The surface covered by this antibody Fv is mostly helical: it begins with a cluster of acidic side chains, continues through phenylalanines and leucines, and lies beside a short piece of strand and loop. It belongs to an HPr-rel-A system PqqD family peptide chaperone from Chromatiales.

Target sequence: MNSGTHRWSVLPDTVLHWYCADDETLVYYEQAGTTHLLTATSAEALRFLEYNEANIGELVAVVSQTLTLDVDGDDEFFFLMEALVEQLQKLGLIEACAH

Starting binder: VH: QVQLVQSGAEVKKPGSSVKVSCKASGGSISDLLISWVRQAPGQGLEWMGWIYASRGRINYAQKFQGRVIITADESSNTAYMELNSLKSEDTAVYYCAKVDYDIDGLSGPDLYLAFDIWGQGTMVTVSS VL: DIVLTQTPLSLPVSLGDQASISCRSSQSVSRYSGNGYVHWYLQKPGQSPKLLIYKNSNRASGVPDRFSGSGSGTDFTLKISRVEAEDLGVYFCSQVQGNFRFTFGAGTKLELK

Every structure and outcome here expresses a computed view of the interface, with no laboratory measurement behind it. Numbering runs sequentially along each chain and follows no antibody scheme.

At the start, heavy-chain CDR-H2 sits over target Phe79, CDR-H3 reaches across the helical face to target Leu37 and Thr39, and the light chain meets target Asp74, Asp75 and Glu76. Each step alters the baseline, meaning the best design so far.

## Step 1: heavy-chain Y101D and L111F

For the binder carrying Y101D and L111F in CDR-H3, predicted association with the target is disfavored relative to the baseline. Heavy-chain Tyr101 lies against target Phe79 and hydrogen-bonds to Glu82, while heavy-chain Leu111 touches target Glu76, Phe79 and Leu80.

The variant has no reliable pose. Aspartate may be repelled by target Glu82, or phenylalanine may crowd the helix, but the effects cannot be separated. Both swaps are dropped.

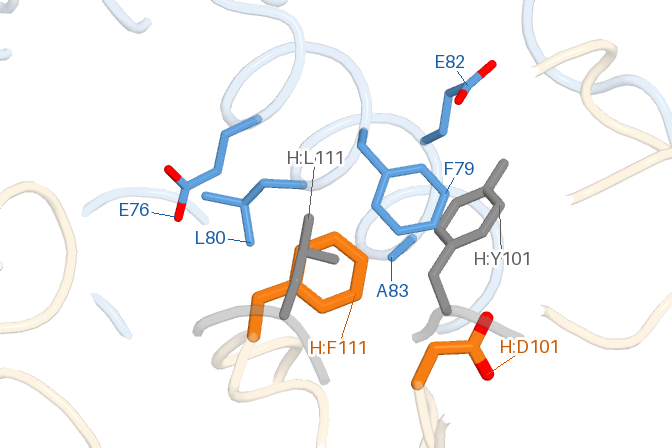
Heavy-chain Y101D and L111F near target Glu76, Phe79, Leu80 and Glu82, with old side chains gray, new ones orange and target residues blue. The close-ups each come from a single predicted structure, whose polar contacts are dashed; some don't hold up in repeat predictions, and the text doesn't count them.

## Step 2: heavy-chain S107W

If S107W is tested, it is expected to come out behind the baseline. Heavy-chain Ser107 in CDR-H3 rests on target Leu37, a strand residue, and their backbones share a hydrogen bond. Such pairing needs a close approach, which a bulky indole plausibly prevents. The variant cannot be placed with confidence, and serine stays.

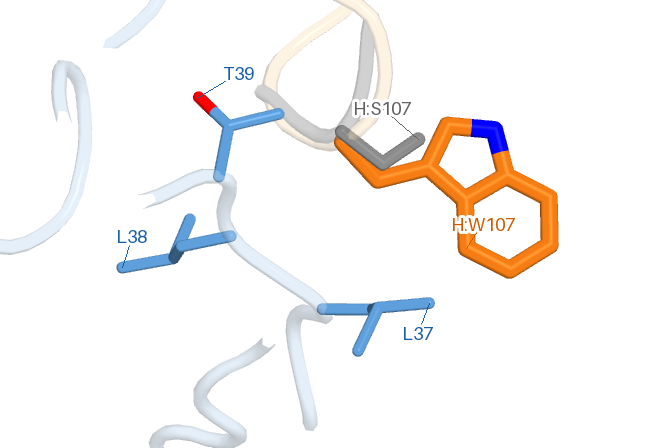
Heavy-chain S107W beside target Leu37, Leu38 and Thr39.

## Step 3: heavy-chain L106I

The L106I variant is built from the baseline, and it is predicted to be the weaker binder. Heavy-chain Leu106 in CDR-H3 nestles among target His36, Leu38, Leu88 and Leu91, with its backbone hydrogen-bonded to target Thr39 and Ser42.

Isoleucine is just as hydrophobic but branches closer to the backbone, which could disturb both the fit and those bonds. No dependable pose is available to check this, and leucine is retained.

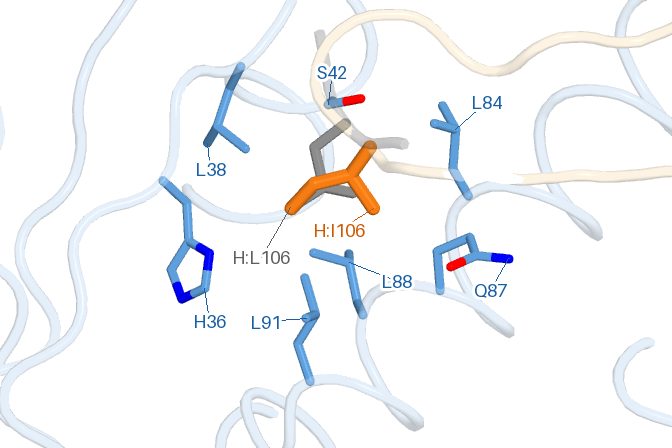
Heavy-chain L106I among target His36, Leu38, Ser42, Leu88 and Leu91.

## Step 4: light-chain R31H and N99Y

With R31H and N99Y installed, the design is expected to prove an inferior binder. Light-chain Arg31 in CDR-L1 forms salt bridges with target Asp74 and Glu76, and light-chain Asn99 in CDR-L3 hydrogen-bonds to the backbone of target Asp75.

Histidine is shorter than arginine and mostly neutral, while tyrosine is probably too long to reproduce the asparagine's bond. Either could matter, and the variant's placement is uncertain. Neither is kept.

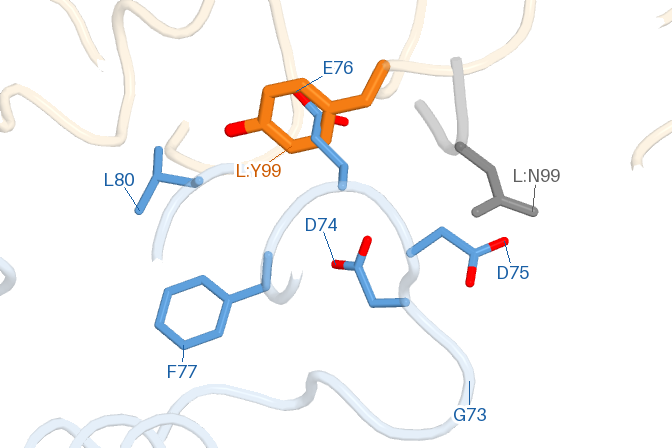
Light-chain N99Y, laid onto the earlier design's pose, near target Asp74, Asp75 and Glu76.

## Step 5: heavy-chain P109E

Modelled engagement of the target by the P109E variant persists about unchanged. Heavy-chain Pro109 in CDR-H3 leans on target Thr39, and glutamate does the same. Elsewhere, heavy-chain Arg55 picks up target Gly4, and light-chain Arg31 loses its salt bridge to target Asp74. The proline ring appears dispensable for this contact, but with no advantage the swap is left aside.

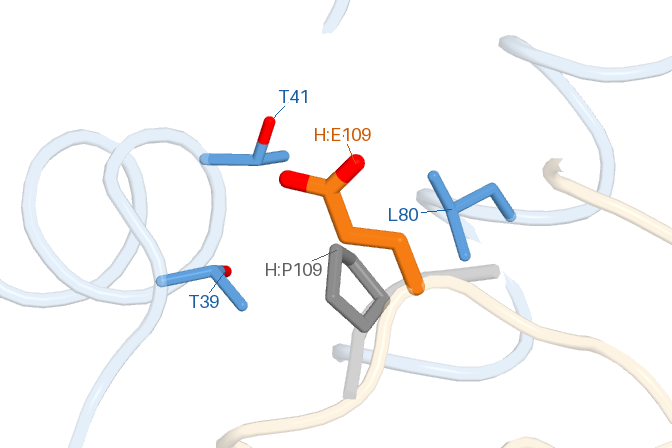
Heavy-chain P109E with target Thr39, Thr41 and Leu80.

## Step 6: heavy-chain Y101F and L111P

Modeling suggests that, upon Y101F and L111P, the binder loses affinity for the target. Phenylalanine lacks the hydroxyl that heavy-chain Tyr101 offers target Glu82. Proline constrains the CDR-H3 backbone and has less reach toward target Phe79 and Leu80 than heavy-chain Leu111. No clear pose emerges, neither swap can be blamed alone, and the baseline stands.

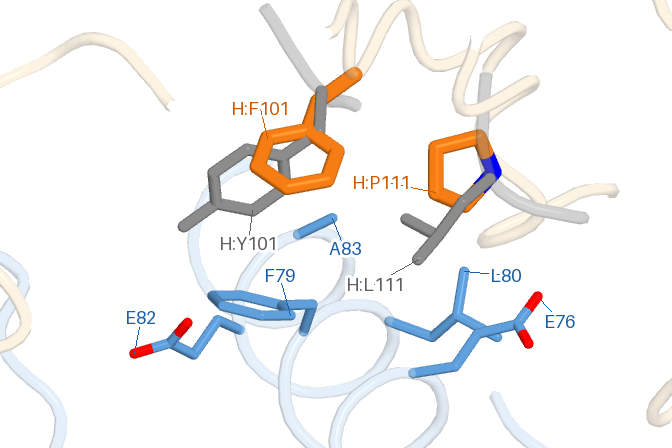
Heavy-chain Y101F and L111P facing target Glu76, Phe79, Leu80 and Glu82.

## Step 7: heavy-chain R55S

For the binder carrying R55S, computed association is favored over the baseline. Heavy-chain Arg55 in CDR-H2 hydrogen-bonds to target Asn2, touches Phe79 and forms a salt bridge with Glu82. Serine only grazes Glu82.

Other contacts rearrange. Heavy-chain Leu33 meets target Phe79, heavy-chain Asn59 hydrogen-bonds to target Asp75, and heavy-chain Ile103 trades target Leu84 for Glu86. Heavy-chain Arg57 and Leu106 release target Phe79 and His36, respectively. A smaller residue may let the loops settle well enough to outweigh a lost salt bridge. R55S enters the baseline.

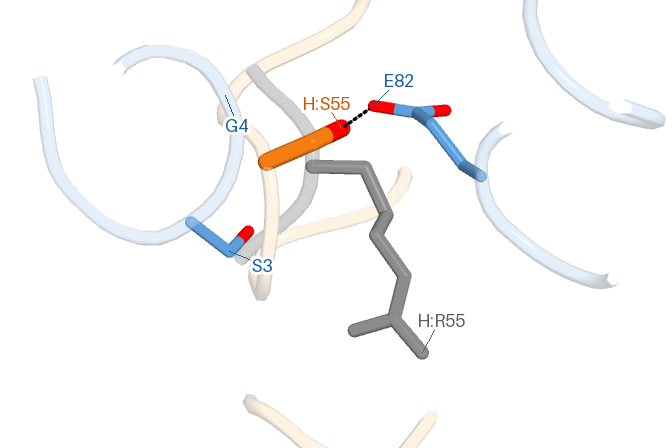
Heavy-chain R55S, with the old binder laid onto the new pose, near target Ser3, Gly4 and Glu82.

## Step 8: heavy-chain L111M

If L111M is tested, it is predicted to come out far behind the baseline. Heavy-chain Leu111 now presses on target Phe79 and Leu80, whereas the methionine variant finds no convincing placement. Leucine's compact, branched shape seems to matter beyond its hydrophobicity, a reading consistent with the paired swaps that put phenylalanine or proline here. Leucine stays.

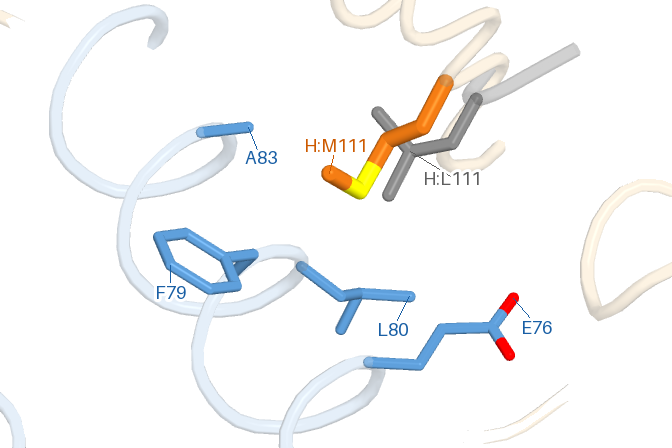
Heavy-chain L111M against target Glu76, Phe79, Leu80 and Ala83.

## Step 9: light-chain N99M

Built from the baseline, the N99M variant is computed to be much the weaker binder. Light-chain Asn99 here hydrogen-bonds to the target backbone at Gly73 and Asp75, touches Asp74, and bonds through its own backbone to target Glu76.

The variant's pose is unresolved. Methionine, like the earlier tyrosine, lacks the short amide that probably suits this junction of loop and helix. The swap is discarded.

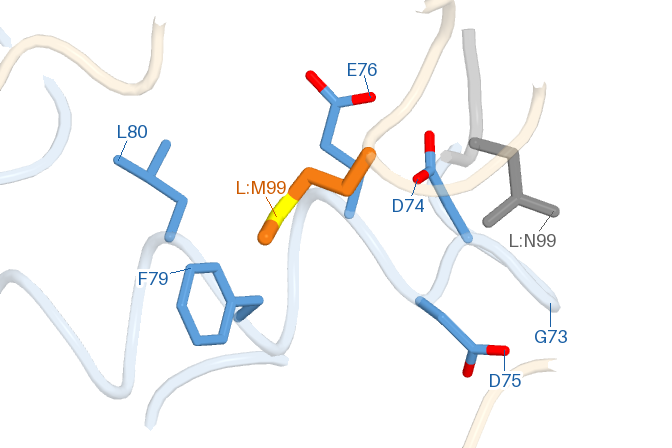
Light-chain N99M, laid onto the earlier design's pose, beside target Gly73, Asp74, Asp75 and Glu76.

## Step 10: heavy-chain P109Q

With P109Q installed, the design is predicted to prove a roughly equivalent binder. In this baseline heavy-chain Pro109 contacts target Ala83 and Leu84. With glutamine the pose shifts, and the residue lies against target Thr39.

Heavy-chain Trp50 gains target Phe79, and heavy-chain Tyr52 gains target Phe78 and a hydrogen bond to Glu82. In exchange, heavy-chain Asn59, Ile103 and Asp104 lose their respective links to target Asp75, Glu86 and Lys90. The changes apparently cancel, and proline remains.

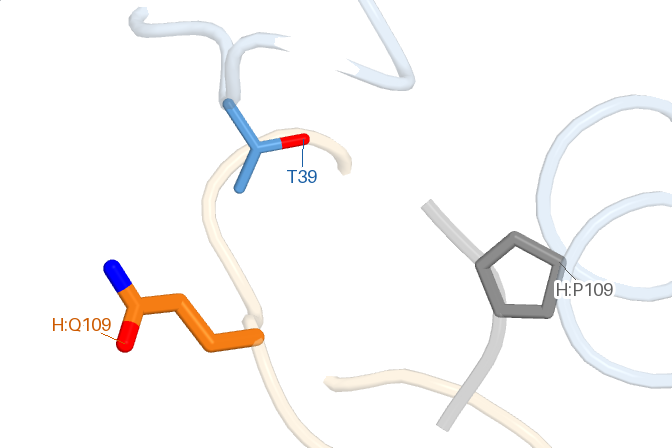
Heavy-chain P109Q and target Thr39, with the old binder laid onto the new pose.

## Step 11: heavy-chain Y52P

Predicted engagement of the target by the Y52P variant wanes sharply. Heavy-chain Tyr52 in CDR-H2 lies against target Phe79. Proline removes that aromatic surface and may also distort the loop, although the variant yields no trustworthy structure to tell these explanations apart. Tyrosine is kept.

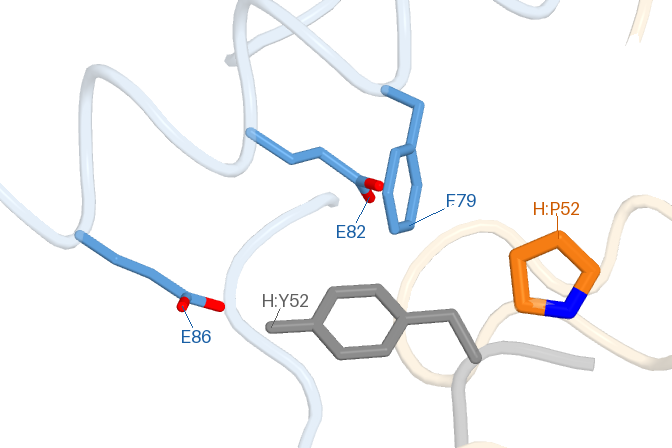
Heavy-chain Y52P near target Phe79, Glu82 and Glu86.

## Step 12: light-chain F100K

Modeling suggests that, upon F100K, the binder loses a great deal of affinity. Light-chain Phe100 in CDR-L3 covers target Asp75, Glu76 and Phe79, and its backbone hydrogen-bonds to Glu76. Lysine might seem a match for these acids, yet no settled pose results. The position probably needs nonpolar packing, and burying a charge is costly. The baseline is unchanged.

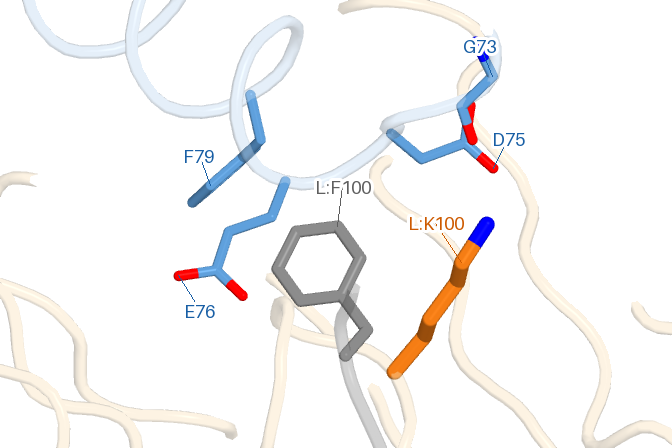
Light-chain F100K, laid onto the earlier design's pose, with target Asp75, Glu76 and Phe79.

## Step 13: light-chain F100L

For the binder carrying F100L, predicted association is favored over the baseline. Light-chain Leu100 still covers target Asp75, Glu76 and Phe79, although the backbone hydrogen bond disappears and the pose shifts. Heavy-chain Trp50 reaches target Phe79 and heavy-chain Tyr52 reaches target Phe78 and Glu82, while heavy-chain links to target Asp75, Glu86 and Lys90 are lost.

The same exchange brings no benefit in step 10, so it cannot alone explain the gain. A smaller hydrophobe may simply fit the helix better. F100L is carried forward.

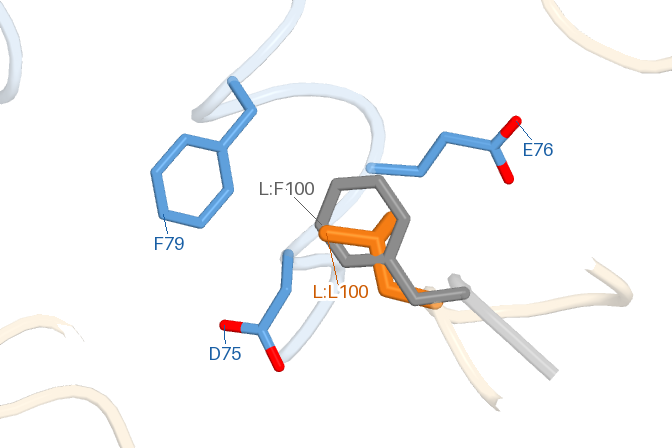
Light-chain F100L against target Asp75, Glu76 and Phe79.

## Step 14: heavy-chain R57K

If R57K is tested, it is expected to come out about level with the baseline. In CDR-H2, heavy-chain Arg57 and its lysine replacement both form a salt bridge with target Asp75 and lie along Phe78, so a positive charge on a long chain seems sufficient. Heavy-chain Tyr101 gains a hydrogen bond to target Glu82, and light-chain Asn99 loses its packing against target Asp75. The baseline keeps arginine.

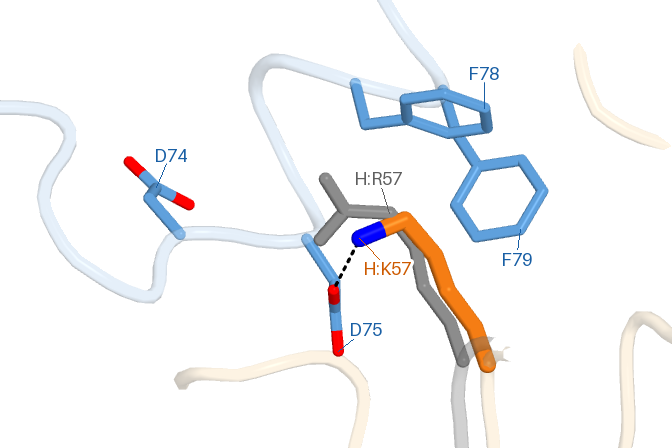
Heavy-chain R57K near target Asp74, Asp75, Phe78 and Phe79.

## Step 15: heavy-chain I103L

The I103L variant is built from the baseline, and toward the target it is modelled as the weaker binder. Heavy-chain Ile103 in CDR-H3 touches target Ala83, Leu84 and Gln87, as does leucine, so the local contacts do not explain the result. Heavy-chain Leu111 and light-chain Asn99 lose packing against target Glu76 and Asp75, respectively, perhaps because altered branching nudges the binder. Isoleucine stays.

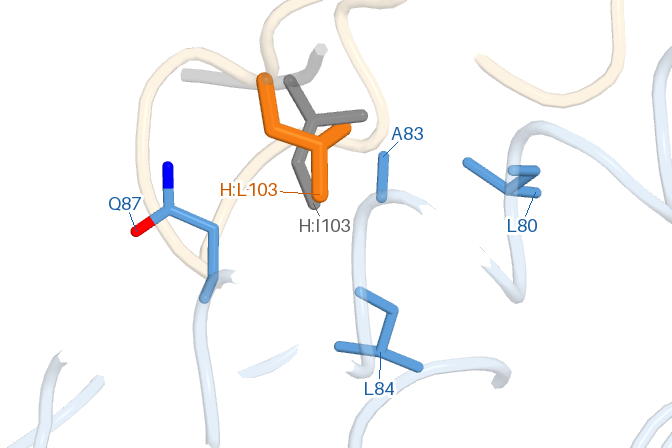
Heavy-chain I103L alongside target Leu80, Ala83, Leu84 and Gln87.

## Step 16: heavy-chain D31E

With D31E installed, the design is expected to prove an inferior binder. Heavy-chain Asp31 in CDR-H1 merely brushes the target's N-terminus, whereas glutamate forms a salt bridge with target Lys90. Light-chain Arg31 also gains a bridge to target Glu76, while heavy-chain Leu106 loses target His36.

These contacts do not readily account for the decline, though exposed salt bridges often add little because water competes for the charges. The swap is dropped.

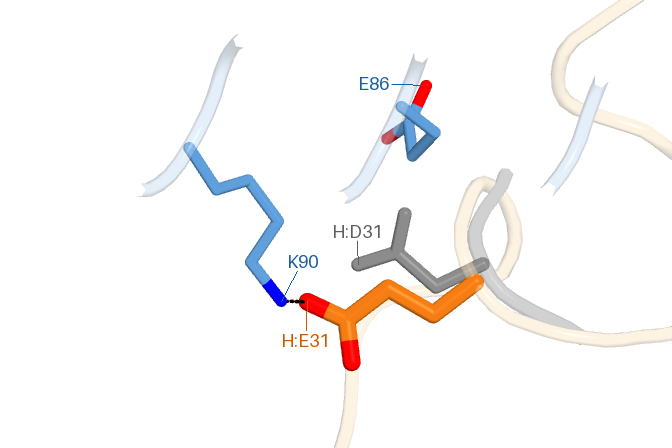
Heavy-chain D31E, with the old binder laid onto the new pose, near target Glu86 and Lys90.

## Step 17: heavy-chain R57K and Y101L

Computed engagement of the target by the variant with R57K and Y101L intensifies. Heavy-chain Lys57 preserves the salt bridge to target Asp75 and the contact with Phe78. Heavy-chain Leu101 keeps the tyrosine's contact with target Phe79 but gives up Glu82. Some packing elsewhere, against target His36, Asp75 and Phe78, is lost.

Since R57K alone is about neutral on this baseline, the gain probably comes from Y101L or from the combination. Leucine may fit more easily beside target Phe79, but the contacts show no clear cause. Both swaps are kept.

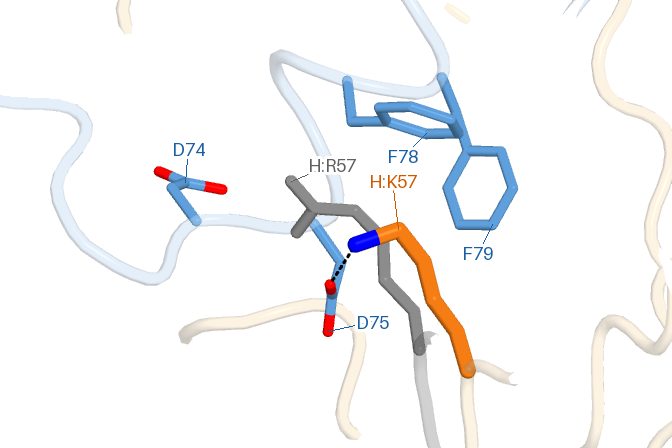
Heavy-chain R57K with target Asp74, Asp75, Phe78 and Phe79.

## Step 18: light-chain L100W

Modeling suggests that, upon L100W, the binder loses much of its affinity. Light-chain Leu100 sits against target Glu76 and Phe79, and the tryptophan variant cannot be reliably positioned. With leucine ahead of phenylalanine, and both tryptophan and lysine faring badly, the likely explanation is a nonpolar space of limited size. Leucine is retained.

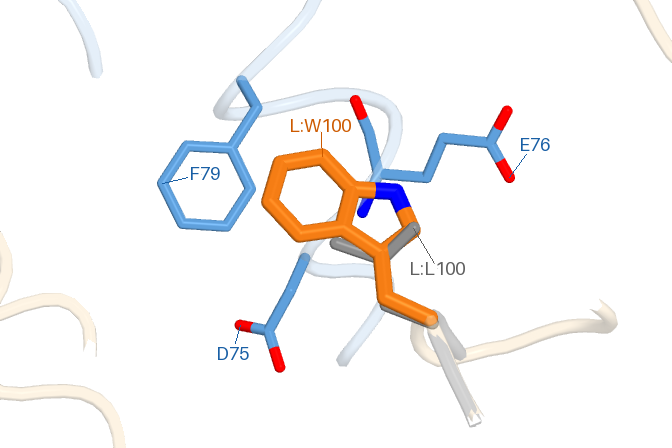
Light-chain L100W beside target Asp75, Glu76 and Phe79.

## The resulting design

The best design overall carries heavy-chain R55S, R57K and Y101L with light-chain F100L. It is predicted to bind far better than the start, and its interface is modelled with moderate confidence.

Final binder: VH: QVQLVQSGAEVKKPGSSVKVSCKASGGSISDLLISWVRQAPGQGLEWMGWIYASSGKINYAQKFQGRVIITADESSNTAYMELNSLKSEDTAVYYCAKVDLDIDGLSGPDLYLAFDIWGQGTMVTVSS VL: DIVLTQTPLSLPVSLGDQASISCRSSQSVSRYSGNGYVHWYLQKPGQSPKLLIYKNSNRASGVPDRFSGSGSGTDFTLKISRVEAEDLGVYFCSQVQGNLRFTFGAGTKLELK

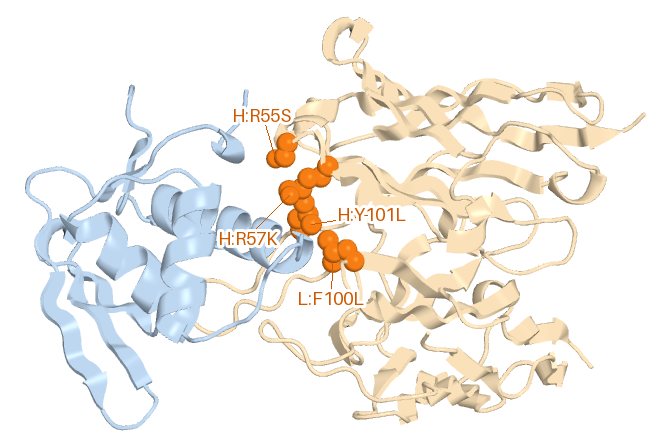
The whole final complex, with the target pale blue, the binder pale orange and side chains that differ from the start as orange spheres.

## What the target asks of a binder

The predictions favor a closely fitted hydrophobic collar around target Phe79, made of heavy-chain Leu33, Trp50, Tyr52, Leu101 and Leu111 with light-chain Leu100. Farther along, they favor heavy-chain Ile103 on the helix, heavy-chain Leu106 among target Leu38, Leu88 and Leu91, and the small heavy-chain Ser107 beside the strand.

At the acidic cluster, the preferred design offers positive charge from light-chain Arg31 and heavy-chain position 57, plus the backbone-binding amide of light-chain Asn99. Heavy-chain position 55 does better with serine than arginine, and position 109 tolerates glutamate or glutamine.

The predictions argue against bulk at heavy-chain 107, proline at heavy-chain 52, glutamate at heavy-chain 31, methionine at light-chain 99, and lysine or tryptophan at light-chain 100. Even conservative swaps at heavy-chain 103, 106 and 111 lower the expected affinity, so on this surface side-chain shape appears to count for more than an added salt bridge.